Designing a nanobody against the flagellar protein FliJ

The target is FliJ from Lactobacillales, a small protein of the flagellar export machinery; the sequence used here may be only one domain of it.

Target sequence: MDTEEELSKKLDALETDYRKEKQQIKETIEDVHQENRVFRSELESLADYVRYMAKSEEANEPEALQQAYRFLQEAQEEGQMVIKKTLNKLDDEQEEQRLSYQKKRMSYEEDMLLVRKERNS

The site lies on helices, in two stretches of the chain. The first supplies F39, E42, L43, S45, L46, Y49 and Y52, and the second supplies Q67, F71, E74, A75 and E78. The surface is therefore mixed: greasy and aromatic side chains sit among several acids.

The binder is a nanobody, a single antibody domain that usually grips its target with three loops, CDR1, CDR2 and CDR3. Its residues are numbered straight along the chain, not by an antibody scheme.

Starting binder sequence: QVQLVESGGGLVQAGGSLRLSCAASGSISSSNIMGWYRQAPGKQRELVAAILRSGYAMYADSVKGRFTISRDNAKNTVYLQMNSLKPGDTAVYYCNLVDLSGDGGKEYWGQGTQVTVSS

Structure prediction before any mutation:
């Protein structure tokens, strides 16, 4: 069993590490959202280009136009799936870290109460 | 105002590999799509692969699993790694850039590089 001083040091380190890890995941989530906004802007520009192609006389190339529509549709569907999976994974990591922190904190706090109780007896 | 220079074409035996490169220079906006097309004699030009600035890539069904497109945004360069080459991949390969920042978009094309796959 650790001393009261050793347990206090472990609790401080636990809190510091948790705060740092939590902030890192939060920043990663923000980065993923920003990347998604850039990707969505790219898709909007691609859609405008496809509409322009469809209105021009060069649109008498039906295979090229079909490939462009297919590319746009696949990018929209796959991009939505990738961002959703990525954010879900990060949310799961955040929850796992929270639960791990709470379990360790409770264990150290229980040990601290036992050490204090023994000192007072 | 964009110049595209392809490299990496050549003659290769069936089952072999080649890597194509295309460097873009000039006034290139941050909103663009780069890609590779190919044209065999007597056939229409077809899309091989395209890649968004974000790195999202799309492939023609005939090359999925064998070809990989990638890009280096800092160098404005796109690559096409071609593996398990077949005689049917023989074509002139053209680099393409679509600048999406202007009204209606703008297409730029390279001069093409010959890829010949011998049986």
């Amino acid at each position: 069993m650790d001393t009261e001083e050793e347990l206090s040091k472990k609790l401080d380190a636990l809190e510091t590490d948790y705060r740092k890890e939590k902030q890192q995941i939060k920043e990663t989530i923000e980065d993923v959202h920003q990347e998604n906004r850039v990707f969505r802007s790219e898709l909007e520009s691609l859609a405008d280009y496809v509409r322009y192609m469809a209105k021009s006389e060069e649109a008498n190339e039906p295979e090229a136009l079909q490939q462009a529509y297919r590319f746009l549709q696949e990018a929209q569907e796959e991009g939505q799936m990738v961002i959703k999976k990525t954010l879900n994974k990060l949310d799961d990591e955040q929850e796992e870290q929270r639960l791990s922190y709470q379990k360790k904190r409770m264990s150290y706090e229980e040990d601290m109460l036992l050490v204090r109780k023994e000192r007072n007896s | 105002q964009v110049q595209l220079v392809e490299s990496g074409g050549g003659l290769v035996q069936a089952g072999g590999s080649l890597r194509l490169s295309c460097a873009a220079s000039g006034s290139i906006s941050s909103s663009n799509i780069m890609g590779w097309y190919r044209q065999a004699p007597g056939k229409q030009r077809e899309l091989v692969a395209a890649i968004l600035r974000s790195g999202y890539a799309m492939y023609a069904d005939s090359v999925k699993g064998r070809f990989t497109i990638s890009r280096d945004n800092a160098k404005n360069t796109v690559y096409l790694q071609m593996n398990s080459l077949k005689p049917g991949d023989t074509a002139v390969y053209y680099c393409n850039l679509v600048d999406l920042s202007g009204d209606g978009g703008k297409e730029y094309w390279g001069q093409g590089t010959q890829v010949t796959v011998s049986s």

Structures and outcomes alike are computed from models of the two proteins together, not measured, so whether any design really binds is unknown. Each design below is compared with the parent sequence, meaning the best one so far. A design that improves on it becomes the new parent.

The first design combines S31R in CDR1 with L100M in CDR3. In the parent sequence, S31 only grazes target S45, while L100 nestles against target S45, L46 and Y49. The pair is predicted to diminish binding, so the parent stays. Neither new side chain is placed with confidence. One may suspect the loss of L100's snug greasy contact, but the two changes cannot be separated here.

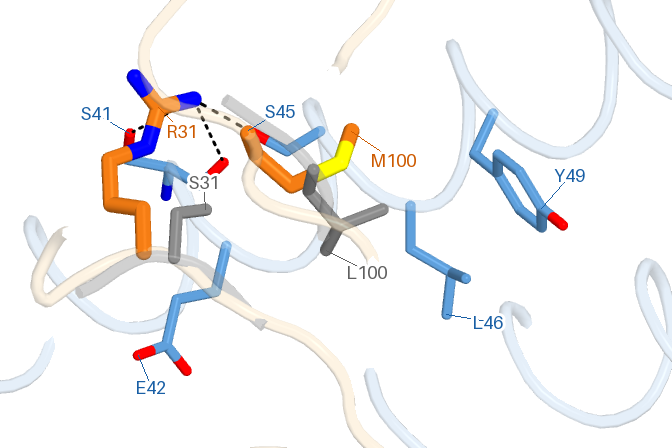
Close-up of S31R and L100M near target E42, S45, L46 and Y49, with the old side chains in gray, the new ones in orange and the target's residues in blue. Only one of the repeated predictions is pictured each time, with dashes for its possible hydrogen bonds; the text counts only contacts that most of the models share.

The next design pairs L100N with G104I, both in CDR3. L100 has the contacts just described, and G104 lightly touches target Y49 and Y52. Together the changes are predicted to be very harmful, and they are dropped. The model settles on no clear position for either side chain. A likely contributor is asparagine's polarity, a poor match for L46, though G104I may share the blame.

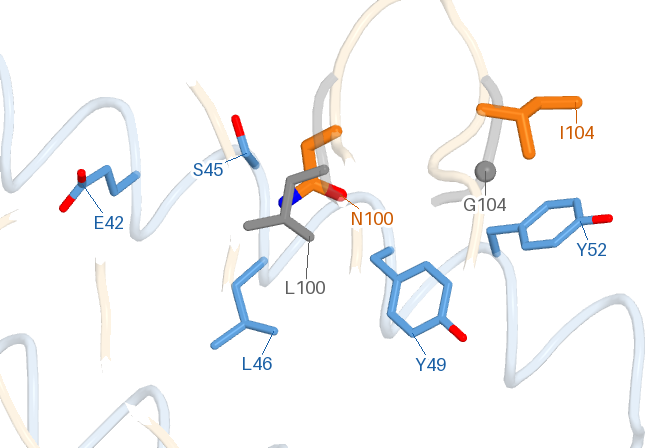
Close-up of L100N and G104I near target S45, L46, Y49 and Y52.

G104P changes the same CDR3 glycine alone. Glycine has no side chain to offer, and its contact with target Y49 and Y52 is slight. This design is predicted to boost binding and becomes the parent sequence. P104 now rests against target Y52, probably because its nonpolar ring gives the tyrosine something to pack on. Elsewhere, L47 in the framework gains target Q67, while A50 loses F71 and M58 loses E74.

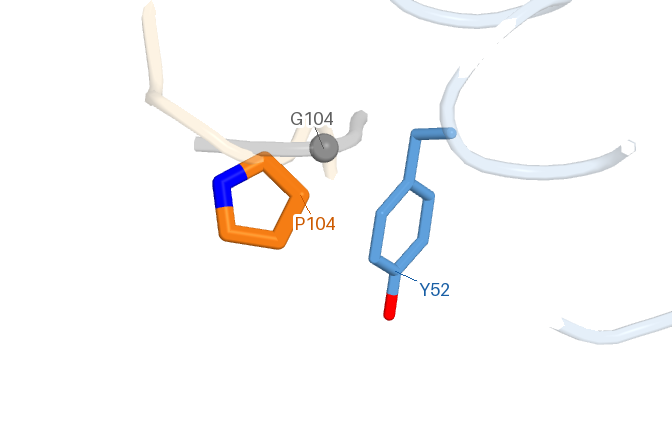
Close-up of G104P beside target Y52.

P104Q tests another side chain at that position, where proline packs against target Y52. The change is predicted to diminish binding, so P104 is kept. Q104 still packs on Y52, but L47 no longer reaches target Q67. Contact with the tyrosine is evidently not enough by itself; glutamine's polar, flexible side chain may simply be a less suitable partner than proline's compact ring.

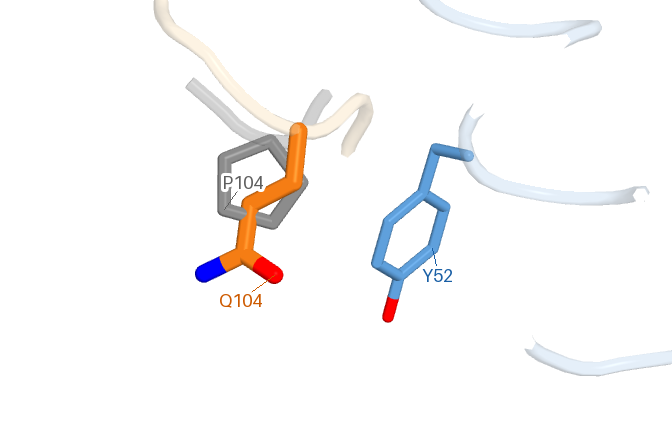
Close-up of P104Q beside target Y52.

Two CDR1 changes come next, S31L and I33L. S31 only brushes target S45, and I33 packs against target L46. The pair is predicted to be helpful and is carried forward. L31 now packs on target E42 and S45, whereas L33 makes only slight contact with L46. The larger, greasier side chain at 31 plausibly helps by covering more surface, but this design alone cannot divide the credit.

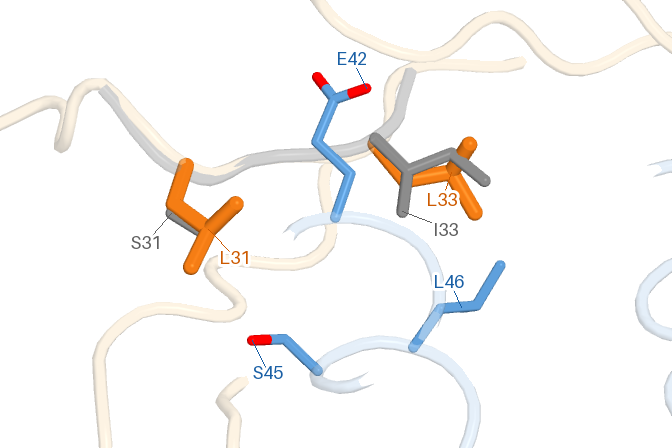
Close-up of S31L and I33L near target E42, S45 and L46.

M58Y in CDR2 is combined with L100N in CDR3. M58 packs on target F71, and L100 still sits against S45, L46 and Y49. The combination is predicted to diminish binding greatly, and the parent sequence is unchanged. Neither new side chain finds a reliable place in the model. Polar asparagine in a greasy spot is again a reasonable suspect, but M58Y is not tested separately.

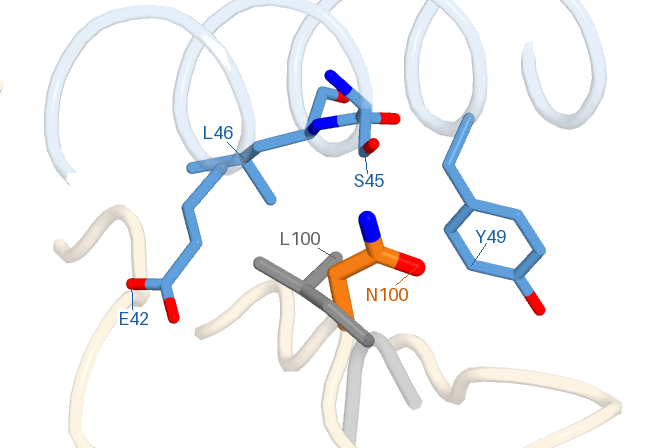
Close-up of L100N near target E42, S45, L46 and Y49.

R53Y alters a CDR2 residue whose backbone, not its side chain, hydrogen-bonds to target E42. The change is predicted to be harmless, leaving binding about the same, and the parent sequence keeps R53. Y53 makes the same backbone hydrogen bond. That probably explains the small effect: the contact that matters here does not depend on which side chain is present.

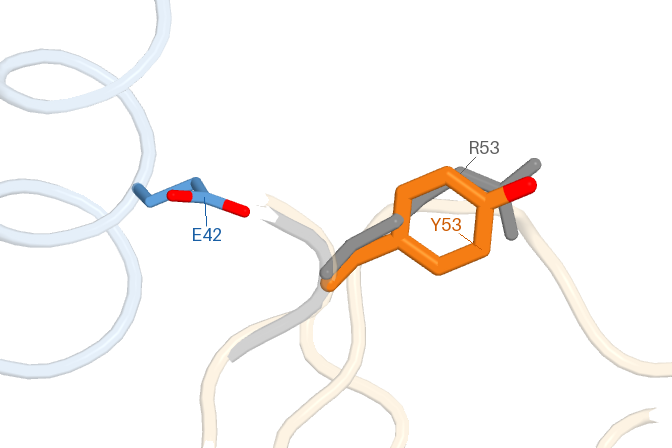
Close-up of R53Y near target E42.

Y56R replaces a CDR2 tyrosine that packs on target F39, A75 and E78 and also hydrogen-bonds to E78. On paper, a positive charge near an acid looks attractive. Yet the change is predicted to be very harmful, and Y56 stays. R56 has no dependable position in the model. Arginine lacks an aromatic ring, so the likely cost is the packing on F39 and A75, which charge does not replace.

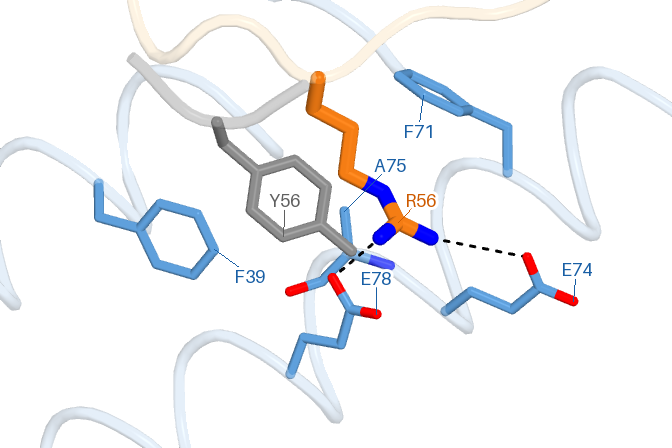
Close-up of Y56R near target F39, F71, E74, A75 and E78.

G105V adds a side chain to a CDR3 glycine that comes only lightly into contact with target Y49. It is predicted to diminish binding greatly, so the glycine remains. Oddly, the local contacts look richer: V105 packs on Y49, and the binder's E107 gains a hydrogen bond to the same tyrosine. The contacts do not explain this result, a reminder that more touching need not mean better predicted binding.

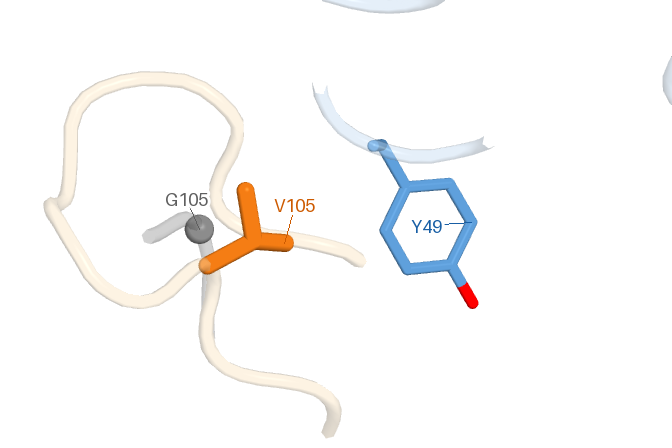
Close-up of G105V beside target Y49.

M58F puts an aromatic ring at the CDR2 position where methionine packs on target F71. This design is predicted to boost binding and becomes the parent sequence. F58 keeps F71 and adds target L46 and A75. A plausible reason is that the broad, nonpolar ring suits this greasy patch and covers more of it than methionine does.

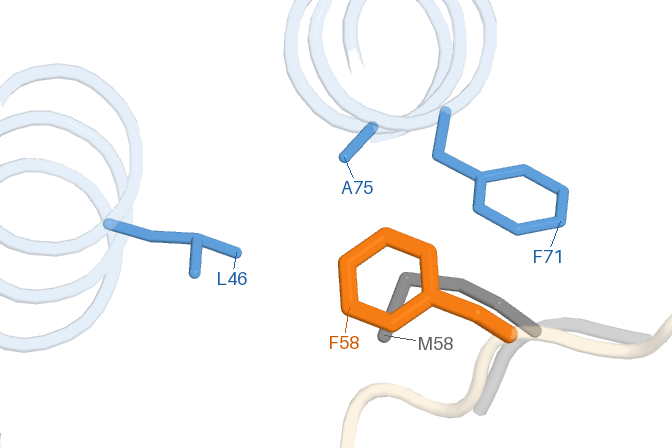
Close-up of M58F near target L46, F71 and A75.

F58I keeps the position greasy but removes the ring that packs on target L46, F71 and A75. The change is predicted to be very harmful, and F58 is retained. I58 is not placed confidently against the target. Since isoleucine is also nonpolar, greasiness alone seems insufficient; its smaller, non-aromatic side chain probably fills the patch less well.

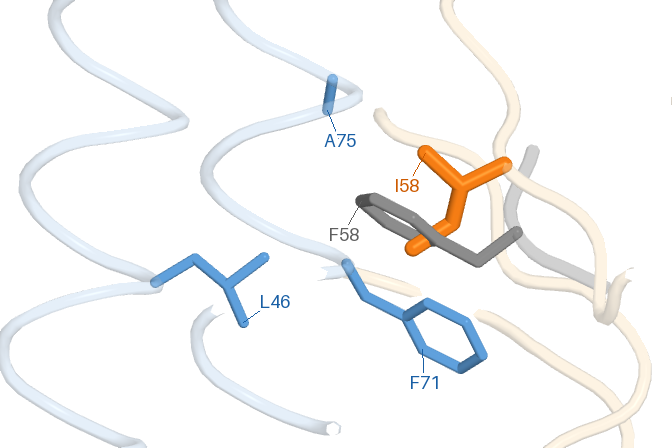
Close-up of F58I near target L46, F71 and A75.

L33F enlarges a CDR1 residue that has only a light touch on target L46. Binding is predicted to diminish greatly, so L33 stays. F33 itself packs on L46 and Y49, and L52, Y56 and E107 gain contacts too. But F58 loses L46 and A75, and L47 loses F71. The bulky new ring may be taking space that F58 was using.

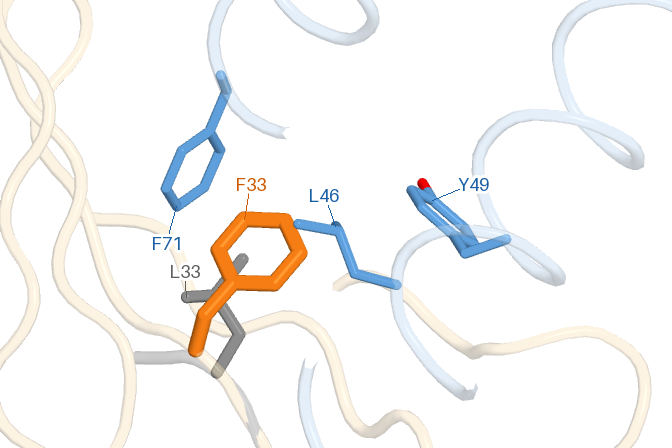
Close-up of L33F near target L46, Y49 and F71.

L31A trims the CDR1 leucine that packs on target E42 and S45. This is predicted to be very harmful, and L31 is kept. A31 holds no steady contact with the target, and F58 also loses L46. Alanine is probably too short to cover the surface that leucine reaches. Because this change is made alone, it shows that L31 matters in the current parent sequence.

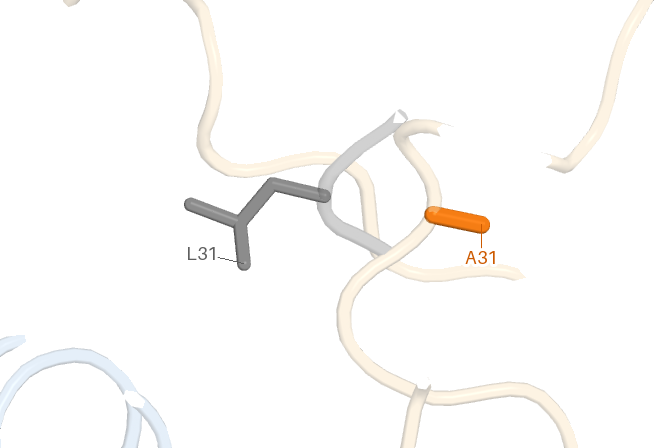
Close-up of L31A, with the old binder laid onto the new pose and no target residue close enough to be drawn.

L52K gives CDR2 a positive charge in place of a leucine that packs on target E42. With an acid so near, lysine might seem a natural choice. The model disagrees: the change is predicted to diminish binding greatly, and L52 remains. K52 has no well-defined contact with the target. The likely problem is a charged side chain in a spot that also borders greasy F39, L43 and L46.

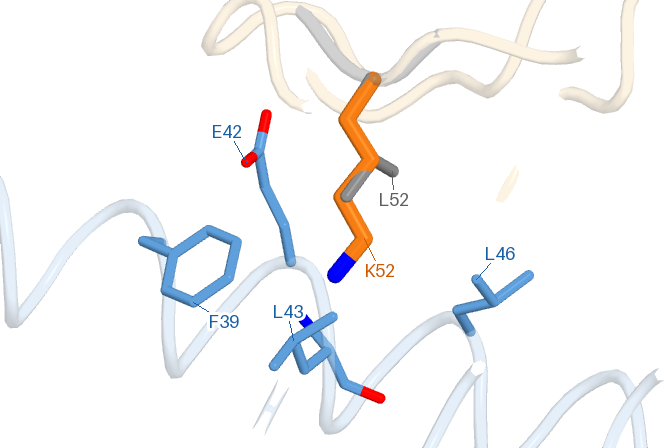
Close-up of L52K, laid onto the earlier design's pose, near target F39, E42, L43 and L46.

S54N swaps one polar CDR2 residue for a larger one. S54 hydrogen-bonds to target E42 through both its backbone and its side chain. The change is predicted to be very harmful, so the serine stays. N54 packs on F39 and E42 but makes neither hydrogen bond, and R53's backbone bond to E42 goes as well. The extra size probably disturbs this compact arrangement, and E107's new hydrogen bond to Y49 does not compensate.

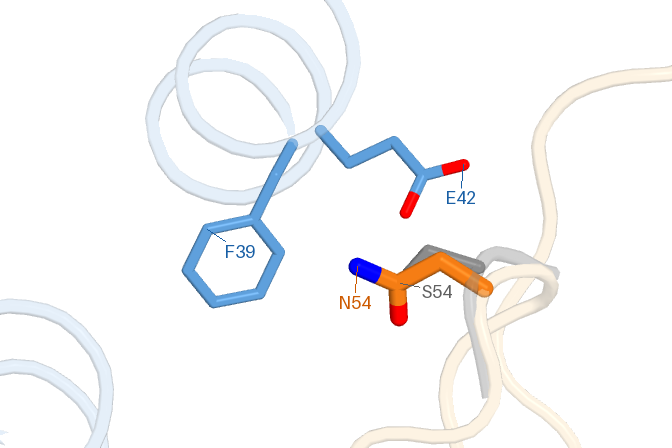
Close-up of S54N near target F39 and E42.

L100E tests a negative charge, by itself, at the CDR3 position where leucine packs on target S45, L46 and Y49. It is predicted to diminish binding greatly, and L100 is retained. E100 is not confidently placed. A charged side chain is a poor partner for greasy L46, and E42 nearby is also negative, so repulsion may add to the cost.

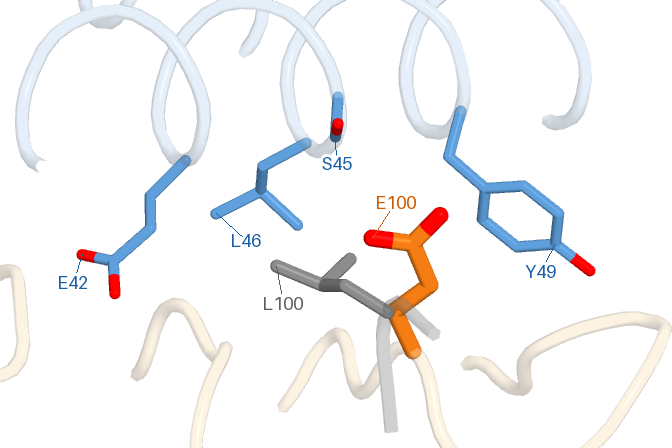
Close-up of L100E near target E42, S45, L46 and Y49.

E107V removes a charge from CDR3. In the current parent sequence, E107 makes only marginal contact with target Y49. Even so, the change is predicted to be very harmful, and E107 is kept. V107 has no firm place at the interface. So slight a starting contact does not account for so large an effect, and the cause stays open.

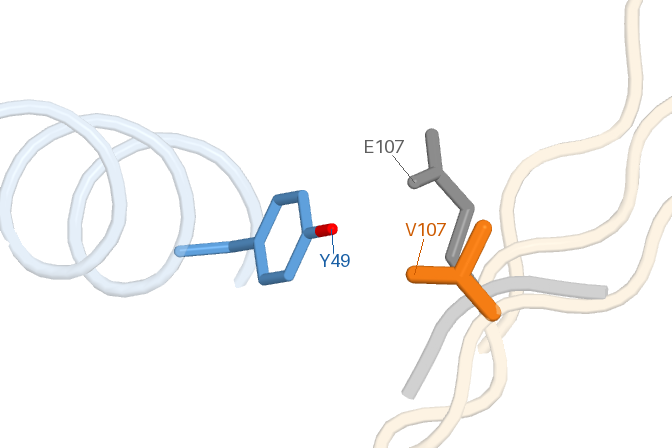
Close-up of E107V, laid onto the earlier design's pose, near target Y49.

F58Y keeps the CDR2 ring and adds a hydroxyl; F58 packs on target L46, F71 and A75. The change is predicted to diminish binding, and F58 stays. Y58 holds F71 but swaps L46 and A75 for R70 and E74. L33 and Y56 gain contacts, while L47 loses F71. The polar hydroxyl probably sits less comfortably in the greasy patch, drawing the ring toward charged neighbors.

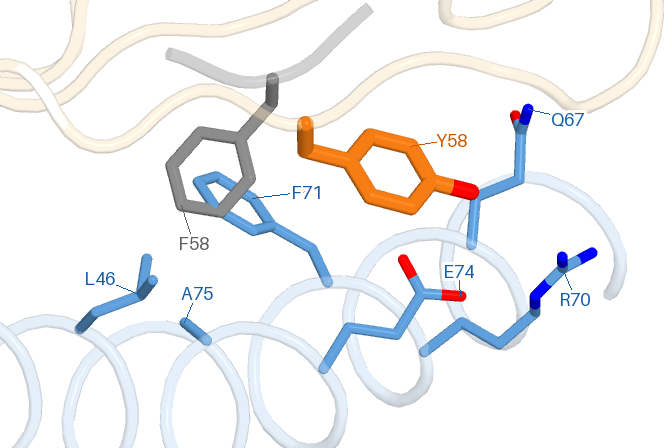
Close-up of F58Y near target L46, Q67, R70, F71, E74 and A75.

L52I in CDR2 is joined by E107Q in CDR3. L52 packs on target E42, and E107 lightly touches Y49. The pair is predicted to be very harmful, and the parent sequence stands. I52 packs on F39, E42, L43 and L46, while Q107 moves to L65. The whole binder shifts, S54 loses its hydrogen bonds to E42, and F58 loses L46. Those losses may outweigh the gains, but the contacts cannot say which change causes the shift.

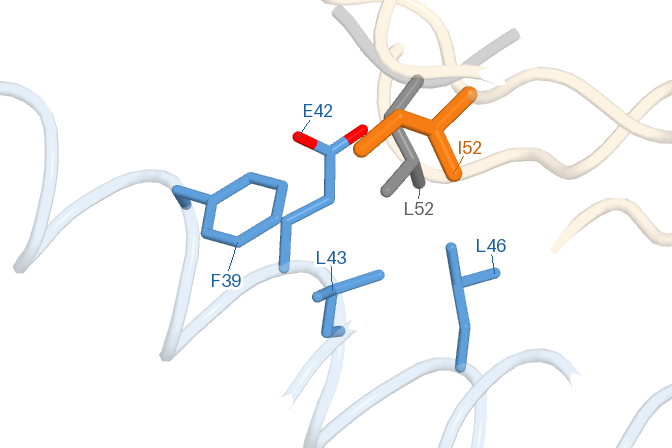
Close-up of L52I near target F39, E42, L43 and L46.

The best design overall is thus the parent sequence reached with M58F. It carries S31L, I33L, M58F and G104P, and is predicted to bind far better than the starting binder, through an interface modelled with moderate confidence.

Final binder sequence: QVQLVESGGGLVQAGGSLRLSCAASGSISSLNLMGWYRQAPGKQRELVAAILRSGYAFYADSVKGRFTISRDNAKNTVYLQMNSLKPGDTAVYYCNLVDLSGDPGKEYWGQGTQVTVSS

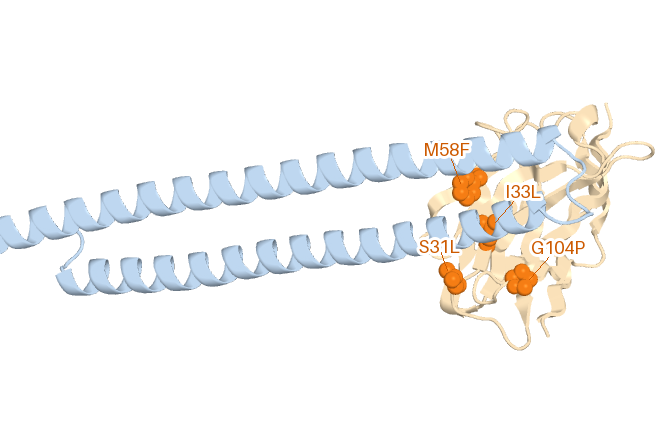
The whole final complex, with the target in pale blue, the binder in pale orange and the side chains that differ from the start as orange spheres.

What does this target want from a binder? The predictions favor a greasy core edged by a few precise polar contacts. At 58, they favor phenylalanine over methionine, tyrosine or isoleucine, to cover L46, F71 and A75. At 100, they favor leucine against L46 and Y49: glutamate fails alone, and asparagine and methionine do poorly in combinations. At 31, leucine is favored over alanine, while 33 tolerates leucine but not phenylalanine.

Around the acids, the predictions favor keeping S54 for its hydrogen bonds to E42 and Y56 for both its ring and its bond to E78. Adding positive charge at 52 or 56 is not favored, despite the acids nearby. L52 looks best left alone, though isoleucine was tried only alongside E107Q. Position 53 is more forgiving, since its backbone makes the contact.

In CDR3, the predictions favor proline at 104, beside Y52, and advise against valine at 105 or 107, for reasons the contacts leave unclear. The broader lesson is to judge a change by what it does to the whole interface: several designs gain contacts and are still predicted to bind much worse.